# Shaping a nanobody against a cytochrome b5 domain

The target was a cytochrome b5 heme-binding domain-containing protein from Rhabditida: MTNEKYFSIDEVNLHKYPDDIWLIKDGKVYNLTCYYKSHPGGDAMLKYAGKDISIVINNVVAHGFSREFIENKLSELYIGKIK

The binder began as this nanobody: QVQLQESGGGLVQPGGSLRLSCAASGRIENTISGSWFRQAPGKEREFVAVAFKIGDSTFYADSVQGRFTVSRDDAKNTVYLQMNSLKPEDTAVYYCAIIIKRSPTDAKRYWGQGTQVTVSS

A model of the two together, with the target as the first chain:
Amino acid sequence: MTNEKYFSIDEVNLHKYPDDIWLIKDGKVYNLTCYYKSHPGGDAMLKYAGKDISIVINNVVAHGFSREFIENKLSELYIGKIK
Amino acid sequence: QVQLQESGGGLVQPGGSLRLSCAASGRIENTISGSWFRQAPGKEREFVAVAFKIGDSTFYADSVQGRFTVSRDDAKNTVYLQMNSLKPEDTAVYYCAIIIKRSPTDAKRYWGQGTQVTVSS
């Protein structure tokens, strides 16, 4: 049995600093804190820290990452869903 | 337990300089960053600067870029904030913080008690 964690949007918005980054995409929550400085494209994500990137993801893809690569990396960083 | 001890705050005239220190002790293995925040009366706490352990990189809020320098001395477990060209708008209680990663899914921020910086003519 999988025990899913749920977060409010307000809770995710607290994680909006360069050393404490969460993102929302398609109702799912991701913790990028440990990934941010170890990945070349991570700096582009900082301006969206604590926010929902579902409608801006195409801008991130245009900065040199395939959609498949981004989605595979995000799946490794998954921590829960939006309520 | 984790303890953060801040020092170096005080009263300074506009254009002056101060250096804040924040010594960390206790269970501080796997610290990944040292950072500074500030809170002026009647305002929300705001990010000021961070020094990452990996890559020795730094990041600053726009309002302090070019005037403040954050640094770390890992041998002393201390984070510094050099504040130059101080303005009355920099008046606030300054808080040190560190992030400690204890597991892949457990990273927590720890806070100091704050030190007052007052910039007044």

The site combined a target stretch of Tyr17, Pro18 and the acidic Asp19 and Asp20 with a second stretch running from Asn31 to Ser38. Target Leu46, Glu76, Leu77 and Ile79 completed the surface.

The structures here were modeled, so read every effect on binding as a prediction rather than a measurement. All replacements were in the nanobody, mostly close to the target in its binding loops (CDR1, CDR2 and CDR3), and numbering runs sequentially along each chain instead of following an antibody scheme. The starting design, which could not be placed reliably on the target, served as the first lead.

## 1. G55W and I99V

Together, G55W in CDR2 and I99V in CDR3 are expected to enhance affinity. The nanobody now took a defined position, with Trp55 against target Cys34, Lys37 and Ser38, and Val99 against target Asp19. Tryptophan offers a broad surface where glycine has no side chain, while valine is a little smaller than isoleucine. Either could have helped, and both were carried forward in the current lead.

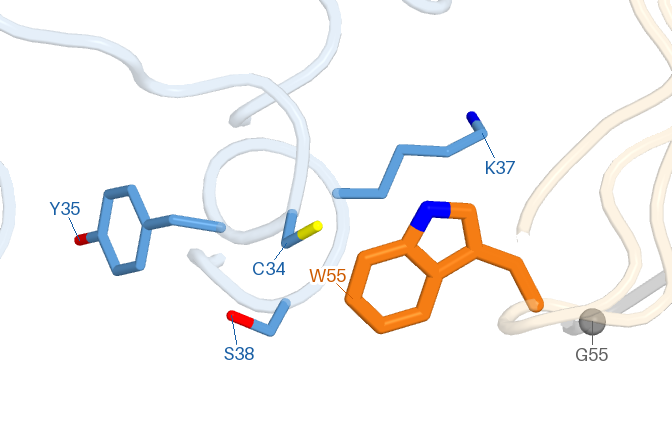
G55W beside target Cys34, Tyr35, Lys37 and Ser38, with the old residue in gray, the new in orange and the target in blue. In every panel, a dashed line is a polar contact in that particular model; only those that persist from model to model count as bonds in the text.

## 2. S57R and V99I

The mutant carrying S57R and V99I is expected to reduce affinity. Ser57 in CDR2 had only grazed target Lys37, Val99 had rested on target Asp19, and the mutant had no reliable placement. Arginine may have been repelled by the lysine, or the restored isoleucine may have crowded the aspartate. Neither was kept.

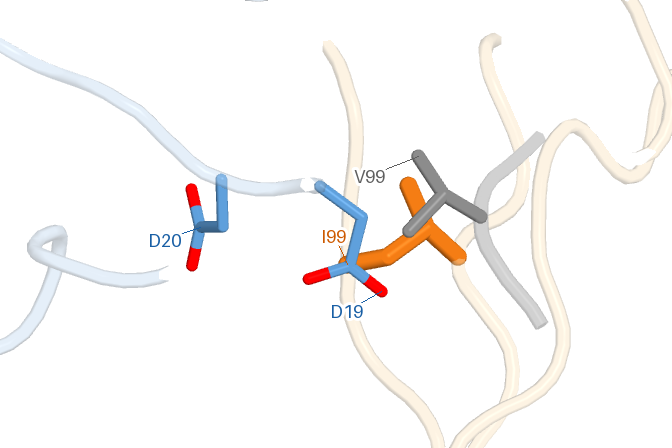
V99I near target Asp19 and Asp20.

## 3. F59W and T105I

With F59W and T105I, affinity is expected to stay about the same. In CDR2, Trp59 lay against target Pro18 and Leu46, just as phenylalanine had. In CDR3, Ile105 exchanged threonine's contact with target Leu77 for one with Ile79, and its backbone hydrogen-bonded to target Asn31. The extra bulk brought no evident benefit, and the current lead stayed.

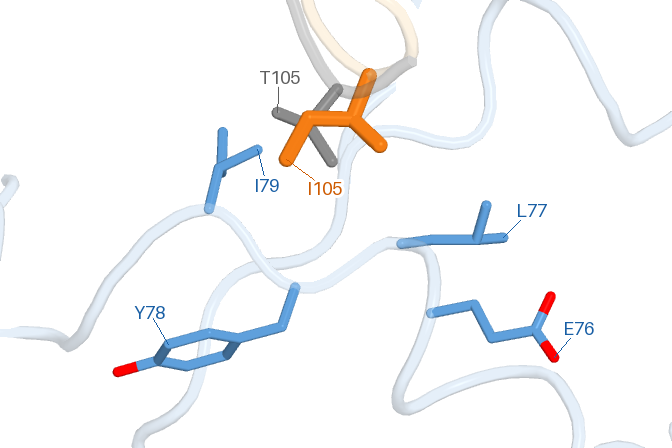
T105I alongside target Glu76, Leu77, Tyr78 and Ile79.

## 4. S33R and T105V

Combining S33R with T105V is expected to reduce affinity sharply. Ser33 in CDR1 had nestled against target Asp19 and hydrogen-bonded to it, while Thr105 had touched target Leu77. No convincing complex remained, and the pair was dropped. Arginine can pair with aspartate, but it may have been too long for a space that suited serine.

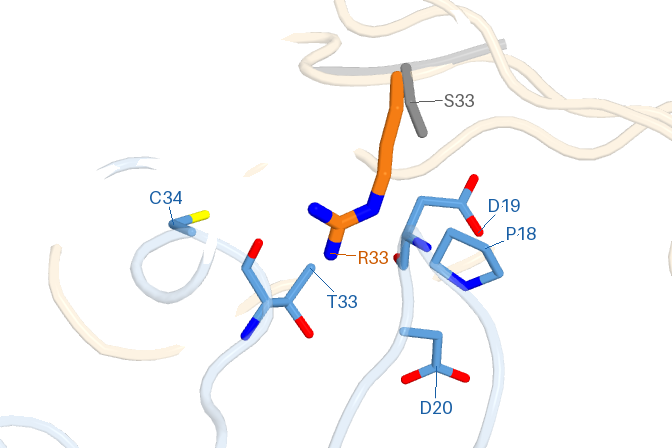
S33R laid onto the current lead's pose, among target Pro18, Asp19, Asp20, Thr33 and Cys34.

## 5. T105V

On its own, T105V is expected to leave affinity essentially unchanged. Valine, which has a methyl in place of threonine's hydroxyl, leaned on target Ile79 instead of Leu77. It was not kept, but its neutrality pointed to S33R as the source of the previous loss.

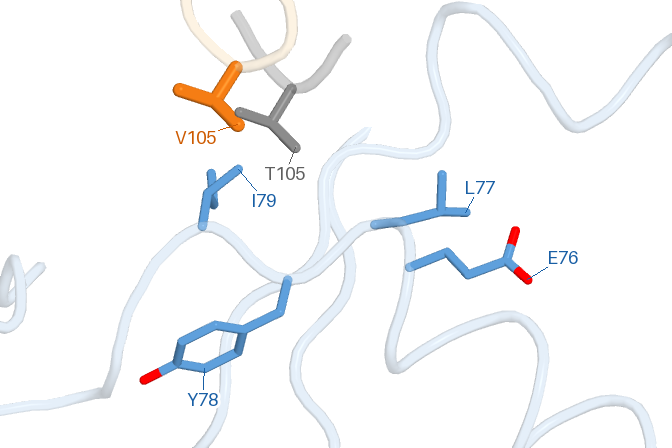
T105V next to target Glu76, Leu77, Tyr78 and Ile79.

## 6. V50Y and K101L

V50Y and K101L are expected to reduce affinity greatly. Val50 in CDR2 had sat against target Asp19, and Lys101 in CDR3 against target Cys34. The mutant found no dependable orientation and was set aside. Tyrosine may have overfilled the space beside the aspartate, or branched leucine may have fitted less well than flexible lysine.

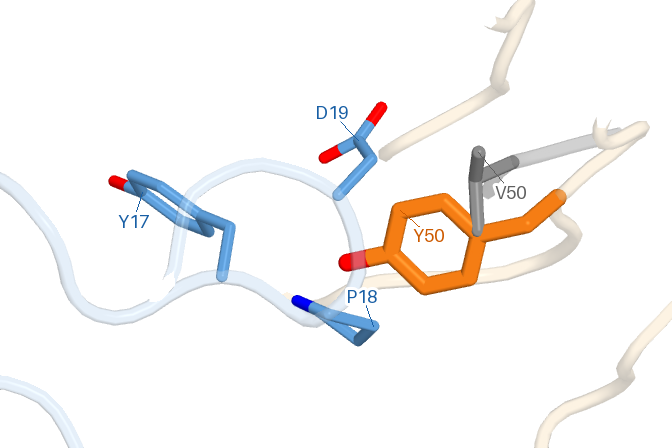
V50Y with target Tyr17, Pro18 and Asp19.

## 7. S33V and S35A

The CDR1 pair S33V and S35A is expected to reduce affinity steeply. Both serines had hydrogen-bonded to target Asp19, which neither new side chain can do, and the binding position became uncertain. Covering a carboxylate without polar partners is costly, a plausible reason for the loss. The current lead kept its serines.

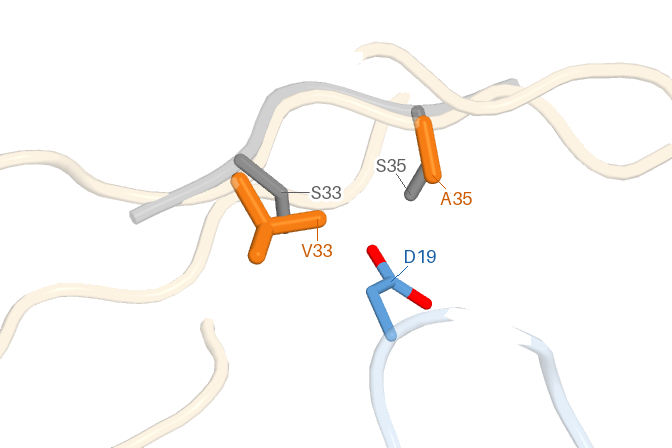
S33V and S35A superimposed on the current lead's pose at target Asp19.

## 8. S33L and T105V

Pairing S33L with T105V is expected to reduce affinity severely. Ser33's hydrogen bond to target Asp19 and Thr105's contact with target Leu77 gave way to an unresolved interface, and the mutant was discarded. Since T105V alone had been neutral, leucine was the likely cause. Like arginine and valine, it is larger than serine and lacks its hydroxyl.

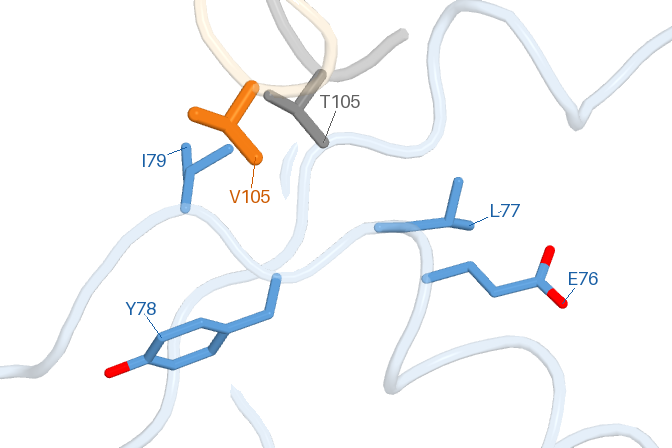
T105V in this double mutant, near target Glu76, Leu77, Tyr78 and Ile79.

## 9. F52S

Little change in affinity is expected from F52S. Phe52 in CDR2 had covered target Pro18, Asp19 and Lys37, whereas serine made no lasting contact. Its neighbors may have compensated, as binder Val50 reached target Pro18 and binder Phe59 reached target Lys37. Binder Ser35 also lost its hydrogen bond to target Asp19, suggesting that this bond was dispensable here. The current lead retained Phe52.

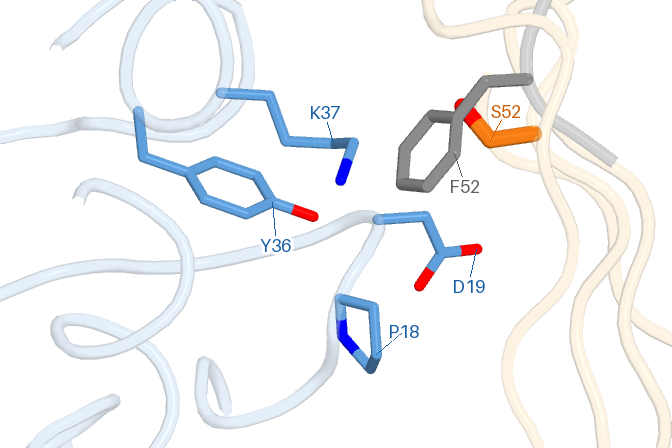
F52S facing target Pro18, Asp19, Tyr36 and Lys37.

## 10. V50Y and R109N

V50Y with R109N is expected to reduce affinity drastically. Both original residues had met target Asp19, Val50 through packing and Arg109, in CDR3, through a salt bridge. The mutant could not be positioned with confidence and was not kept. Added bulk, lost charge or both could have been responsible.

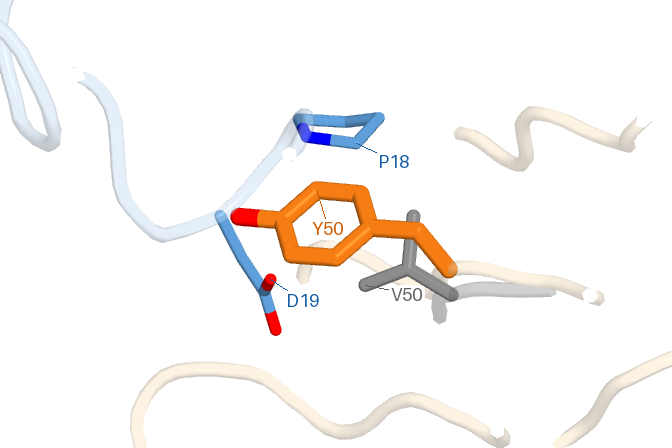
V50Y overlaid on the current lead's pose beside target Pro18 and Asp19.

## 11. I32T and F59M

The replacements I32T and F59M are expected to reduce affinity. Ile32 in CDR1 had merely brushed target Thr33 and Cys34, while Phe59 had lain on target Pro18 and Leu46. The mutant lacked a clear binding position, for reasons these contacts did not settle, and the current lead stood.

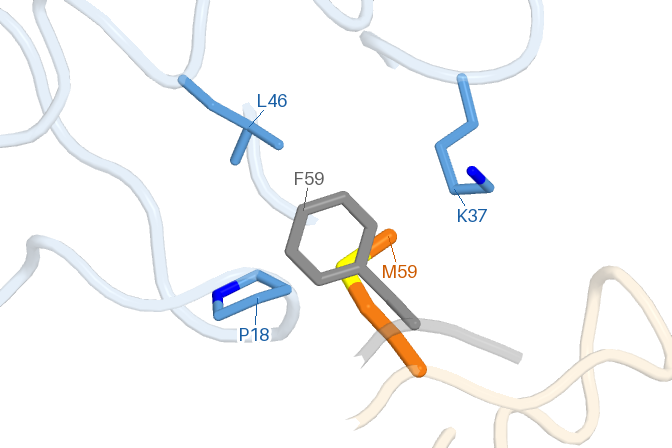
F59M near target Pro18, Lys37 and Leu46.

## 12. F52H and R109Y

Introducing F52H and R109Y is expected to reduce affinity strongly. Phe52 had contacted target Pro18, Asp19 and Lys37, and Arg109 had paired with that aspartate. No credible complex emerged, so both replacements were dropped. Because position 52 had tolerated serine, losing arginine's charge seemed the likelier cause.

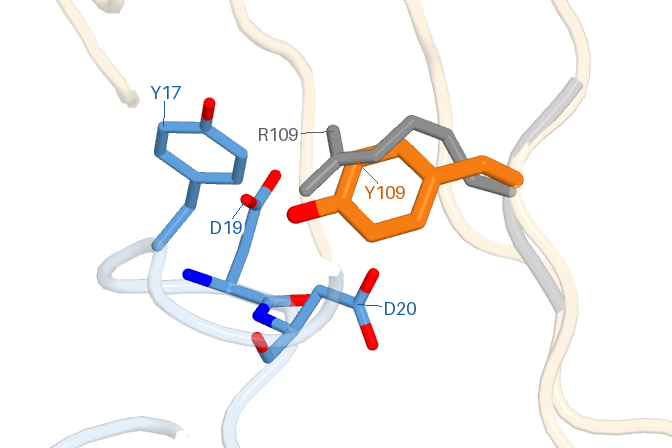
R109Y placed on the current lead's pose, with target Tyr17, Asp19 and Asp20.

## 13. S35A and R109K

S35A plus R109K is expected to reduce affinity by a wide margin. Ser35's hydrogen bond and Arg109's salt bridge had converged on target Asp19, and the mutant had no settled placement. Lysine preserves the charge but lacks arginine's reach and flat hydrogen-bonding group. That may have mattered, as may the missing hydroxyl, and neither replacement was retained.

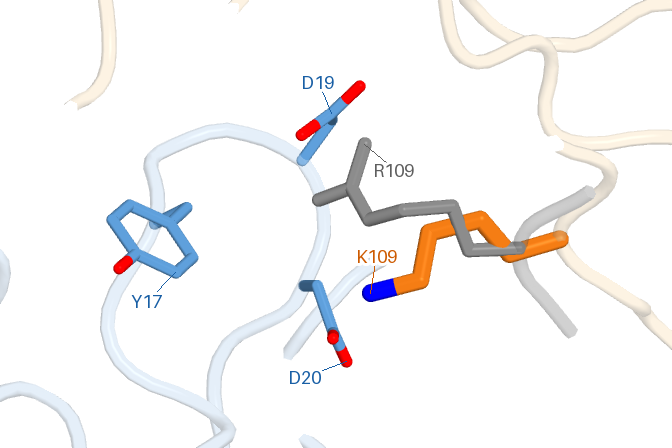
R109K mapped onto the current lead's pose near target Tyr17, Asp19 and Asp20.

## 14. P104F

The replacement P104F is expected to enhance affinity greatly. Pro104 in CDR3 had made no consistent contact, whereas phenylalanine settled against target Cys34, Tyr35 and Leu77. Its ring probably buried a hydrophobic patch that proline could not reach, though removing proline may also have relaxed the loop. This mutant became the current lead.

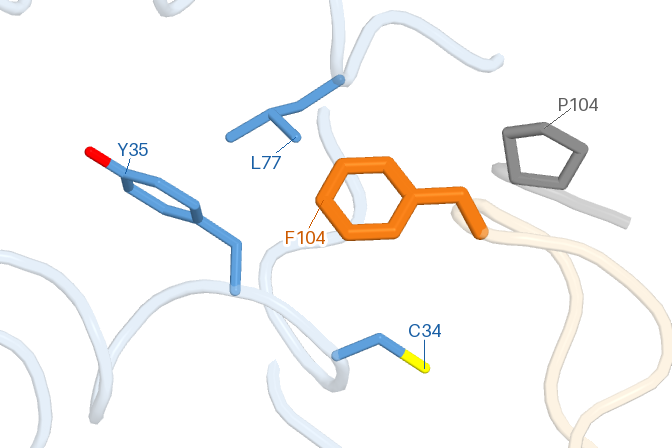
P104F beside target Cys34, Tyr35 and Leu77.

## 15. F59N and A107T

Jointly, F59N and A107T are expected to enhance affinity. Asn59 gave up phenylalanine's contact with target Leu46, stayed against Pro18 and hydrogen-bonded to Lys37. In CDR3, Ala107 had only skimmed target Asn31, Thr33 and Cys34, but threonine hydrogen-bonded to that asparagine and pressed against target Thr33. Better polar pairing at either position could explain the gain, and both replacements joined the current lead.

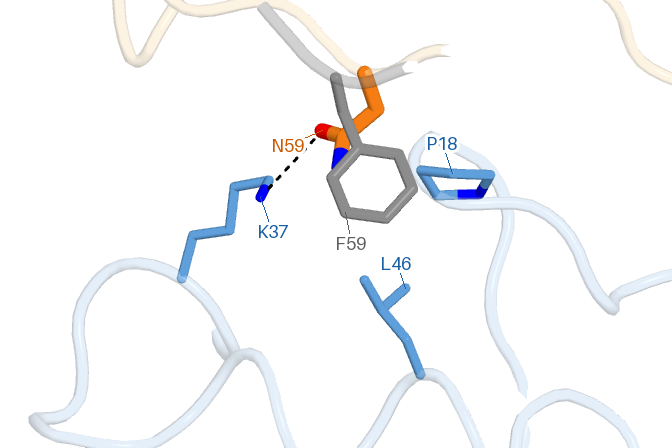
F59N with target Pro18, Lys37 and Leu46.

## 16. R109N

By itself, R109N is expected to reduce affinity sharply. In the current lead, Arg109 formed salt bridges with target Asp19 and Asp20. With the short, neutral asparagine there, the nanobody had no trustworthy placement. This mutant isolated the arginine's importance, presumably as a counter-charge to the acidic pair, and Arg109 stayed.

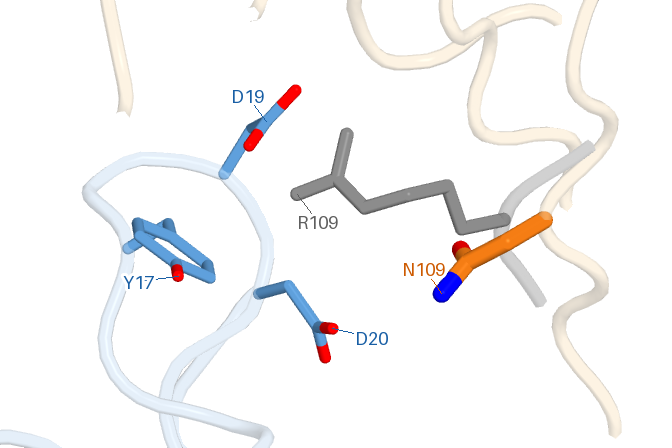
R109N laid over the current lead's pose, facing target Tyr17, Asp19 and Asp20.

## 17. T105S and R109E

A mutant with T105S and R109E is expected to reduce affinity severely. Thr105 had touched target Leu77 and bonded through its backbone to target Asn31, while Arg109 had engaged target Asp19 and Asp20. The interface became ill-defined, and the pair was rejected. Repulsion between glutamate and the aspartates was a likely cause, although serine may have contributed.

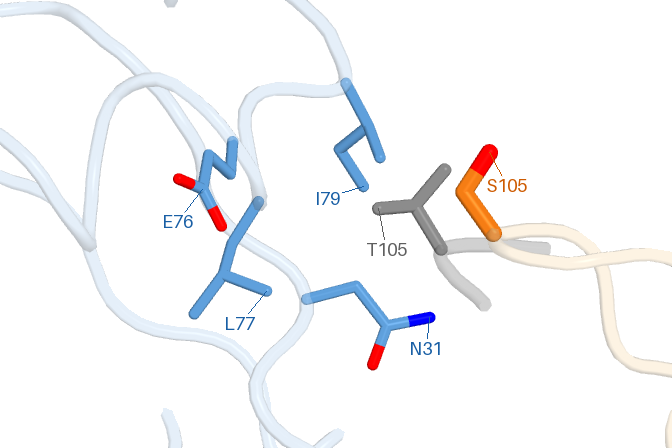
T105S superimposed on the current lead's pose, with target Asn31, Glu76, Leu77 and Ile79.

## 18. W55R and R109F

W55R and R109F together are expected to reduce affinity steeply. Trp55 had spread across target Cys34, Tyr36 and Lys37, so arginine there would bring positive charge near a lysine. Phenylalanine, meanwhile, could not replace Arg109's salt bridges to target Asp19 and Asp20. Either might explain why no reliable complex formed, and the current lead was unchanged.

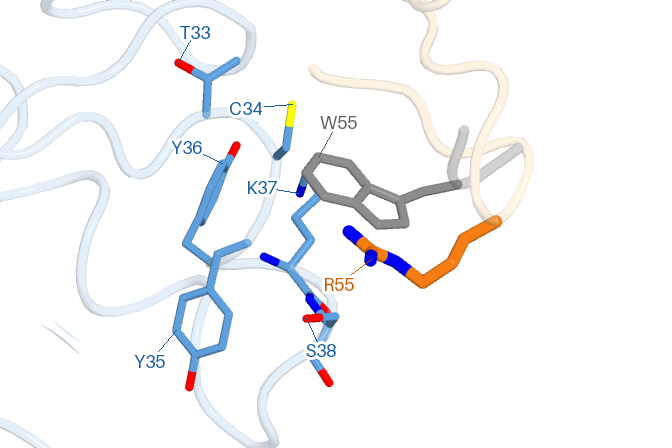
W55R overlaid on the current lead's pose along target Thr33 through Ser38.

## 19. W55F and R109M

Combining W55F and R109M is expected to reduce affinity greatly. Phenylalanine kept a ring at the position that had faced target Cys34, Tyr36 and Lys37, but methionine offered target Asp19 and Asp20 length without charge. The binding position was again uncertain, and the mutant was dropped. Losing arginine could have sufficed, so the smaller ring's effect remained unknown.

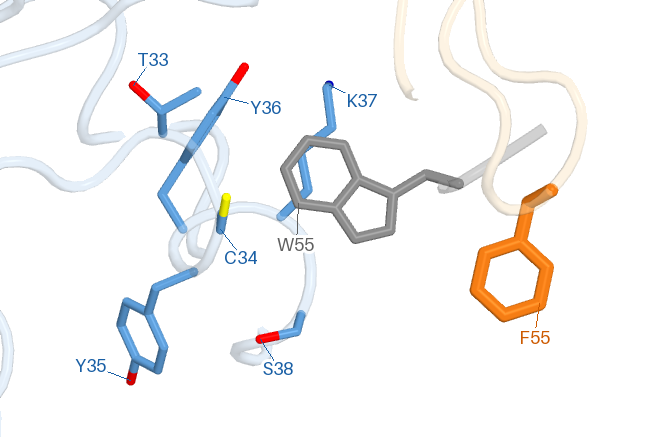
W55F placed on the current lead's pose along target Thr33 through Ser38.

## What this target wants from a binder

The best design was mutant 15, carrying G55W, F59N, I99V, P104F and A107T. It had a confidently modeled interface and far better predicted binding than the start.

Its sequence was: QVQLQESGGGLVQPGGSLRLSCAASGRIENTISGSWFRQAPGKEREFVAVAFKIWDSTNYADSVQGRFTVSRDDAKNTVYLQMNSLKPEDTAVYYCAIVIKRSFTDTKRYWGQGTQVTVSS

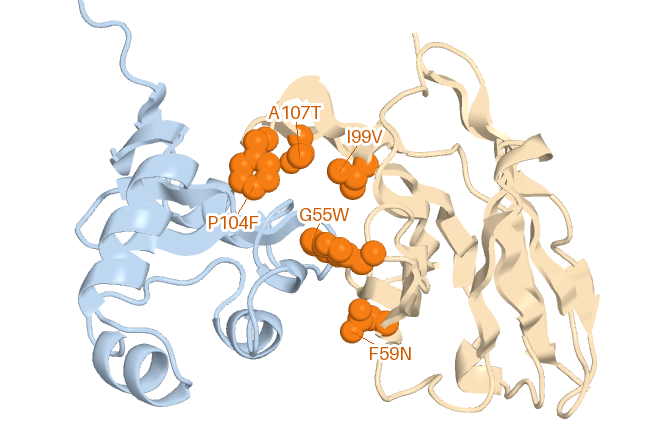
The whole final complex, with the target in pale blue, the binder in pale orange and side chains that differ from the start as orange spheres.

The predictions favor a snug, polar surround for target Asp19. Binder Arg109 supplies charge and also reaches target Asp20, while binder Ser33 supplies a small hydrogen-bond donor, supported by Ser35. Compact valines at binder positions 50 and 99 line the same spot.

Around it, they favor aromatic packing, most clearly binder Phe104 on target Cys34, Tyr35 and Leu77. Binder Trp55 covers target Cys34, Tyr36 and Lys37, though it was never tested alone, and framework Phe37 and Phe47 meet target Tyr17. Modest polar side chains, binder Asn59 and Thr107, were favored as a pair, bonding to target Lys37 and Asn31 respectively.

Binder positions 52 and 105 tolerated some variation. The predictions argue most firmly against replacing Arg109 or enlarging Ser33, and, on evidence from double mutants only, against tyrosine at binder position 50.